# A nanobody against Catellatospora matrixin

The target is matrixin from Catellatospora, possibly a single domain of it: MALPAFSVKPYDYNSLWQVPMDRALSAWNVTPTPVWITKSSSAKSIIVAQQYPGKTWFGLYTPHGSKPDRYFDIKLNSLEISKATTNFDKFVQYNLVHELGHALSLIDNPVTSQVSIMKYGVDFNLYYVPQQYDINDVNNYYN

The starting nanobody (VHH): DVQLVESGGGLVQPGGSLRLSCAASESIFRGNTMAWYRQGPGEQRELVAVITSRGFTKYADSVKGRFTISRDNAKNMVYLLMSNLRPEDTAVYYCNRKGGEPWGQGTQVTVSS

Computed backbone of the complex, before any changes:
Amino acid sequence: MALPAFSVKPYDYNSLWQVPMDRALSAWNVTPTPVWITKSSSAKSIIVAQQYPGKTWFGLYTPHGSKPDRYFDIKLNSLEISKATTNFDKFVQYNLVHELGHALSLIDNPVTSQVSIMKYGVDFNLYYVPQQYDINDVNNYYN
Amino acid sequence: DVQLVESGGGLVQPGGSLRLSCAASESIFRGNTMAWYRQGPGEQRELVAVITSRGFTKYADSVKGRFTISRDNAKNMVYLLMSNLRPEDTAVYYCNRKGGEPWGQGTQVTVSS
Repeated sequence: MALPAFSVKPYDYNSLWQVPMDRALSAWNVTPTPVWITKSSSAKSIIVAQQYPGKTWFGLYTPHGSKPDRYFDIKLNSLEISKATTNFDKFVQYNLVHELGHALSLIDNPVTSQVSIMKYGVDFNLYYVPQQYDINDVNNYYN
Repeated sequence: DVQLVESGGGLVQPGGSLRLSCAASESIFRGNTMAWYRQGPGEQRELVAVITSRGFTKYADSVKGRFTISRDNAKNMVYLLMSNLRPEDTAVYYCNRKGGEPWGQGTQVTVSS
């Protein structure tokens, strides 16, 4: 809890989903921050990609439990994501990077003129990894 | 200019201990999360331990309880004390700021009977 380090249960999808989902975890892990995301079969937290008919969101972070036993699920809506873009790889990666930001305690729509993957409406073709604002925000909390 | 110098590696028997040292330039070290990575034969470089500028630490599960990362902020030094070494710890060990480039030469640790 004092460190932005957590595990998620391993997921196993076809390469269309697996590759950009793995890139999202890597995108956070390579930042100059103490972030360290791993996969463990014993982890309670999950990331799932599936259809959610009737829902309009692309991704949803849901926290569970209370400190110190917090865990989460992140749902990627494969139906809405597949409909929305010709640049599938980057859009999947962007959505998961964004939702992982919530697991790191980042909030939506920070008040700033800088680019942030936590803002709605960012051009995901350009911005699909943590940005300098996001890196600074994490470091202010945890470094 | 570029100053990441790892040292302290060597050949050691299983169960042995080694202390790795990392000298880093002020620009790499100051205010940054520092880390040790390792790369075994034919493997990708993997994160082993991190230490934040405030001193909080985290370890890979494979080394937890056996390795201790520490830092000396006055000297811009990072250390990795490795105890109860196993053959699977055999690797080149690298230090850097978390997420940083470029890399130093690394220091070879070989655990073999």

The site combines the target's N-terminal L3 and A5, the stretch from N29 to W36, and the C-terminal helix leading to N143. Its middle, N29 through V35, runs from a helix into a loop and continues into a strand at W36. All three CDRs and the binder's framework residues L47 and A60 meet this surface. Residues are numbered sequentially along each chain, not by an antibody scheme.

Every structure and change in binding described here is a prediction, not a measurement. Each round alters the best design so far, called the reference, and is judged against it.

## The surface around P34

Round 1 makes the replacement V50L in CDR2, where the valine rests against the target's W36. The change is computed to be favorable and enters the reference. Leucine keeps W36 and also reaches P34, so its extra length probably lets one nonpolar side chain cover both rings.

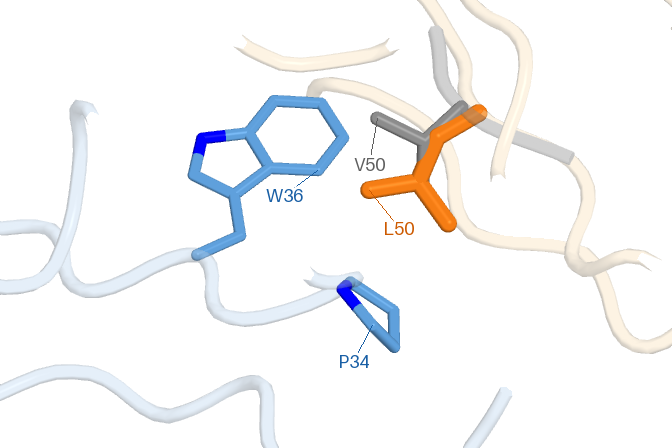
V50L beside target P34 and W36, with the old side chain gray, the new one orange and target residues blue. Here and below, any dashes link polar atoms that lie close in one sampled model; the description keeps to bonds found in a majority of the models.

Round 2 tries T33V in CDR1. The binder's threonine lies against target P34 and hydrogen-bonds to N143. The replacement is predicted to strengthen binding and is kept. Valine gives up that hydrogen bonding but nestles against target T33, P34 and N143, while binder S53 gains a hydrogen bond to N143 and K98 meets P32. Exchanging a hydroxyl for a methyl group appears to suit this partly nonpolar spot.

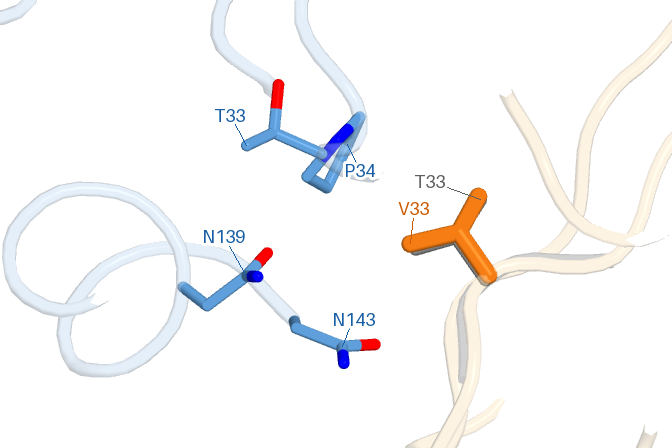
T33V with target T33, P34, N139 and N143.

## CDR2 and the ends of the target chain

Round 3 introduces T52R/S53I. Binder T52 sits against target P34 and N143, and S53 hydrogen-bonds to N143 through both backbone and side chain. The pair underperforms badly in silico. R52 keeps P34 and bonds to the backbone of Y142, while I53 touches N143 but retains only the backbone bond. Binder V33 and R54 lose their packing on N143, and F56 leaves L3. Crowding and the missing hydroxyls are plausible causes, though the replacements cannot be judged separately.

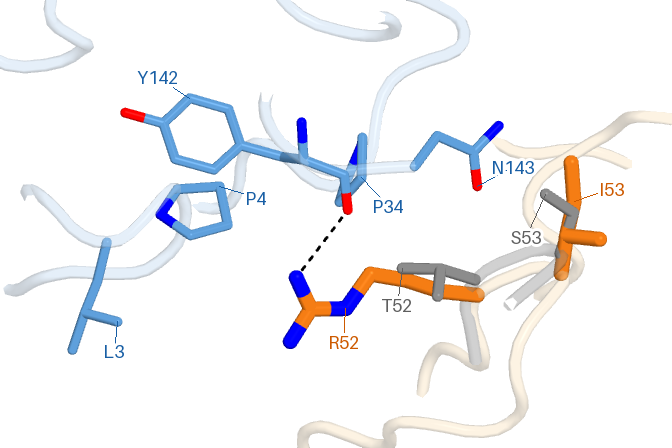
T52R/S53I with target L3, P4, P34, Y142 and N143.

In round 4, F56V shortens a binder side chain that leans on target L3. This is predicted to be harmless, with no clear gain, and the reference stays. The valine has no steady contact with the target, which suggests that the ring contributes little.

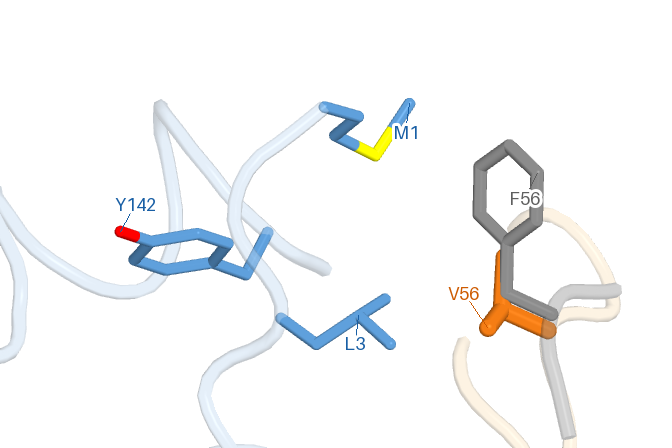
F56V with target M1, L3 and Y142.

Round 5 tests T52V, again at the threonine touching target P34 and N143. The result is computed to be neutral, and T52 is retained. Valine keeps both contacts and adds L3. A compact, branched shape seems to matter more here than the hydroxyl.

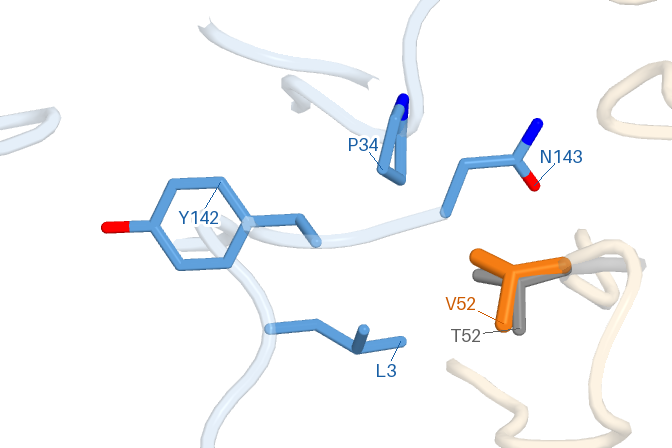
T52V with target L3, P34, Y142 and N143.

Round 6 makes R54S. In the reference, this arginine lies along target N143 and hydrogen-bonds to the backbone of Y141 and N143. The replacement is predicted to weaken binding. Serine only grazes N143, and binder F56 loses L3. Helix ends expose carbonyl oxygens that suit a long, positive hydrogen-bond donor, and serine is probably too short to reach them.

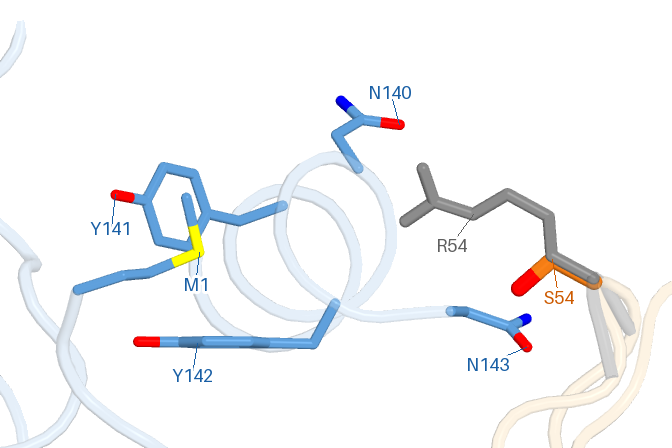
R54S with target M1, N140, Y141, Y142 and N143.

## CDR3 and its neighbors

Round 7 combines V33S/G99F. Binder V33 contacts target T33, P34 and N143, while G99 in CDR3 merely brushes V30 and T31. The combination is predicted to be very harmful. S33 keeps P34 and hydrogen-bonds to N143 but loses target T33, F99 meets V30, and binder K98 comes away from P32. Either thinner packing at 33 or added bulk at 99 could be responsible.

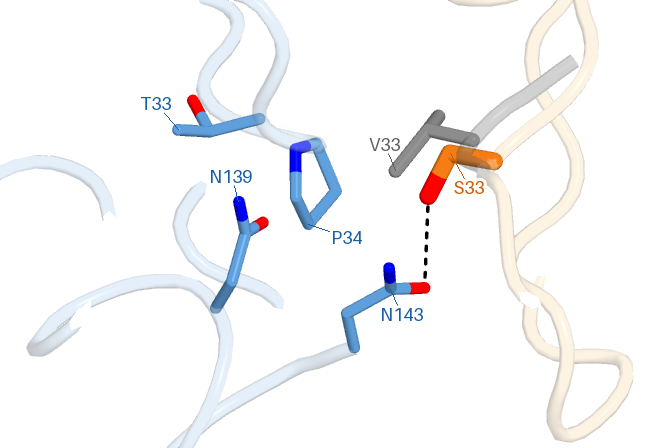
V33S with target T33, P34, N139 and N143.

Round 8 brings L50P/K98Y. Binder L50 spans target P34 and W36, and K98 touches P32 while hydrogen-bonding to the backbone of N29, T31, T33 and V35. The outcome is computed to be strongly unfavorable, and the nanobody adopts a different pose. P50 now meets P32, while Y98 bonds to the backbone of A27 and lies against V30 and V129. Tyrosine cannot reproduce an ammonium group's bonding to surrounding carbonyls, and proline may distort the binder's strand, so either could explain the shift.

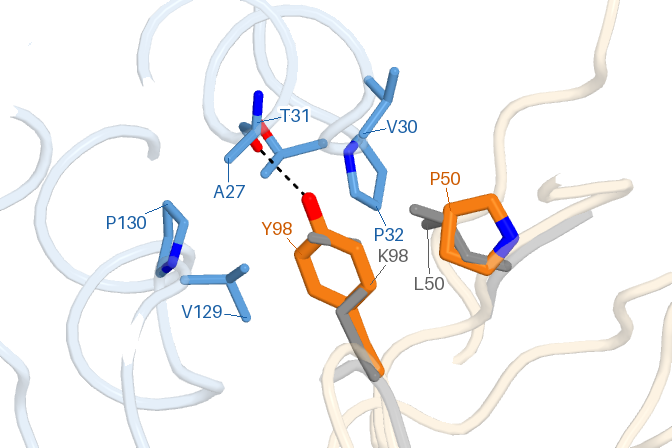
L50P/K98Y, with the old binder laid onto the new pose, beside target A27, V30, T31, P32, V129 and P130.

Round 9 takes G99F alone, replacing the glycine that skims target V30 and T31. It is predicted to weaken binding greatly. The ring settles against N29 and V30, and binder F56 loses L3. The new contacts do not explain the loss, but glycine may provide clearance or a backbone shape needed next to K98. G99F could thus account for round 7, leaving the effect of V33S unresolved.

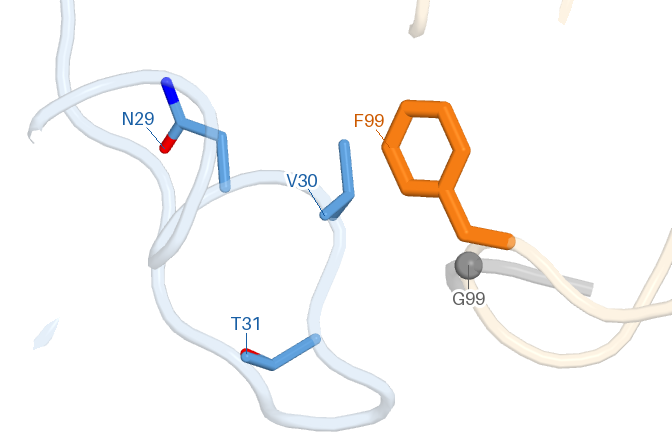
G99F with target N29, V30 and T31.

## The face over L3 and W36

Round 10 pairs L50V/K58R, changing the leucine on target P34 and W36 and a CDR2 lysine on A5 and W36. This design underperforms the reference in silico. V50 touches only W36, while R58 keeps the lysine's partners and adds L3. Since L50V reverses round 1, losing P34 is a likely cause, and the arginine's own effect is unknown.

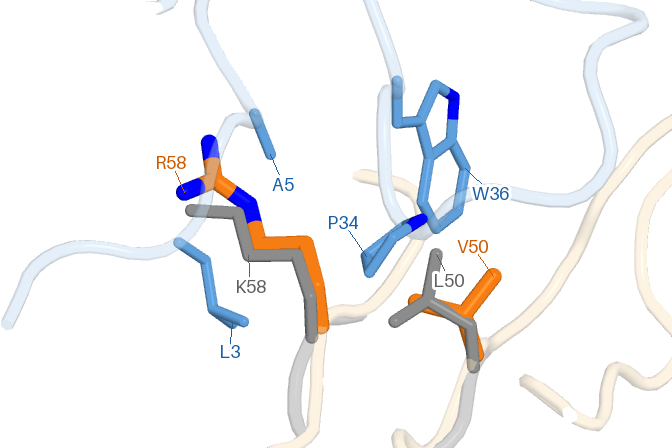
L50V/K58R with target L3, A5, P34 and W36.

Round 11 applies T52F/S53N to the threonine on target P34 and N143 and the serine bonded to N143. The predicted effect is severely harmful. F52 contacts P4 and P34 but not N143, N53 keeps only the backbone hydrogen bond, and binder F56 loses L3. As in round 3, enlarging both residues seems to spoil the fit around N143, though neither can be singled out.

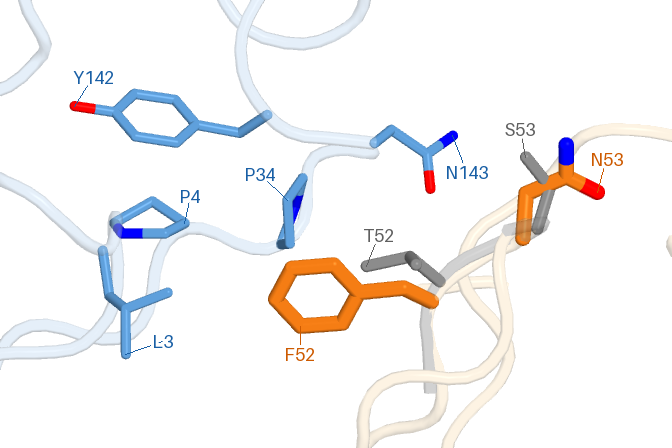
T52F/S53N with target L3, P4, P34, Y142 and N143.

Round 12 joins F56V/K58N, where the phenylalanine touches target L3 and the lysine touches A5 and W36. The pair outperforms the reference in silico, and both replacements are carried forward. V56 now contacts L3, and N58 lies against L3 and W36, giving up A5. Because F56V alone was neutral, the gain probably comes from K58N or from the combination. A shorter, uncharged side chain may sit more comfortably on this nonpolar surface.

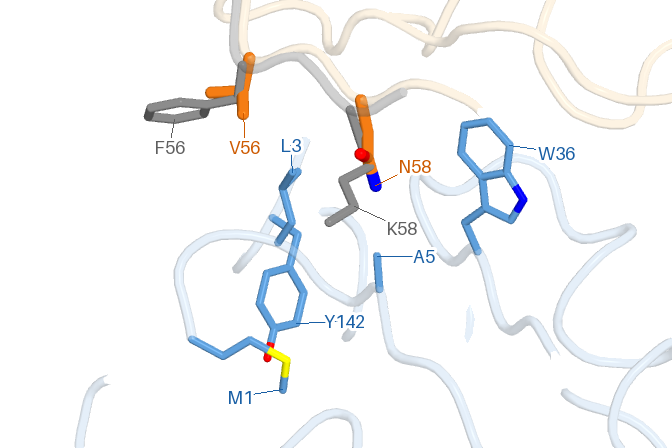
F56V/K58N with target M1, L3, A5, W36 and Y142.

## Along the stretch from V30 to W36

Round 13 places G99E at the glycine with faint contacts to target V30 and T31. It is computed to be unfavorable. Glutamate presses more fully on both residues, yet, as with phenylalanine, added contact brings no benefit. That such different side chains both fare worse suggests a need for glycine's small size or flexibility.

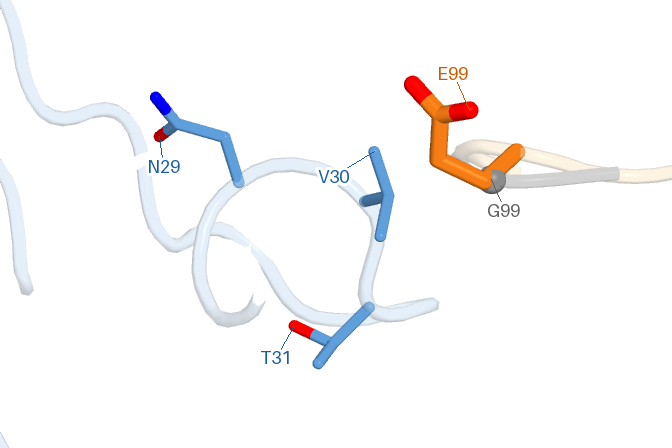
G99E with target N29, V30 and T31.

Round 14 makes R97K in CDR3, where the arginine scarcely reaches target P32. Predicted binding is essentially unchanged, and R97 stays. Lysine makes no lasting target contact, consistent with a peripheral position that accepts either positive residue.

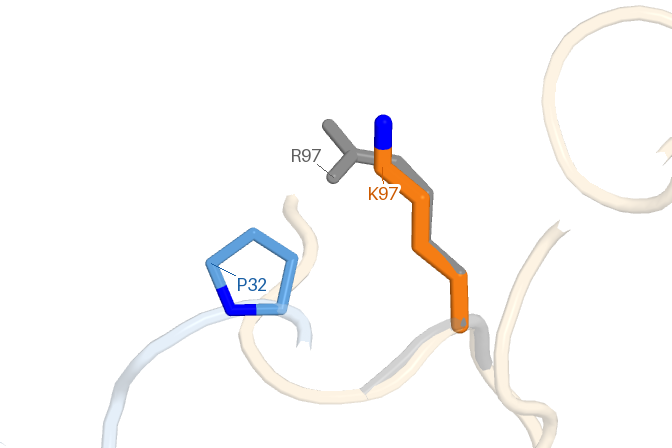
R97K with target P32.

Round 15 tests L50S at the leucine covering target P34 and W36. The replacement is predicted to weaken binding sharply. Serine loses P34 and hardly reaches W36, and binder V56 and N58 both lose L3. A small polar residue probably leaves a gap that loosens the neighboring contacts too.

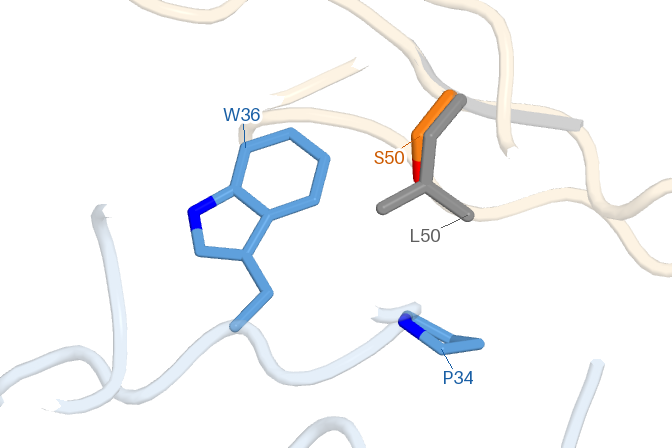
L50S with target P34 and W36.

## The assembled interface

The best design overall comes from round 12 and carries T33V/V50L/F56V/K58N. It far outperforms the starting nanobody in silico, and its interface is predicted with confidence.

Its sequence is: DVQLVESGGGLVQPGGSLRLSCAASESIFRGNVMAWYRQGPGEQRELVALITSRGVTNYADSVKGRFTISRDNAKNMVYLLMSNLRPEDTAVYYCNRKGGEPWGQGTQVTVSS

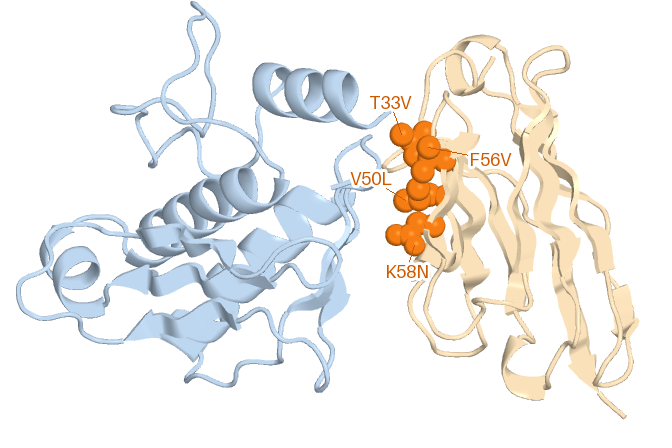
The whole final complex, with the target pale blue, the binder pale orange and side chains that differ from the start as orange spheres.

The predictions favor nonpolar cover for the target's P34 and W36: leucine at binder position 50 and valine at 33, with L47 and A60 also against W36. Beside target L3, they favor V56 together with the uncharged N58.

Around target N143, the preferred binder has a compact threonine or valine at 52 and a far-reaching arginine at 54. It retains hydrogen bonds from S53 and the backbone of G31. Along the target's N29 to V35, it keeps K98 bonded to the backbone, with glycine at 99. The roles of S53 and K98 rest on their contacts and on paired replacements only.

The changes to avoid, by these predictions, are shortening binder positions 50 or 54, enlarging 52 and 53 together, combining L50P with K98Y, and putting a bulky or acidic side chain at 99.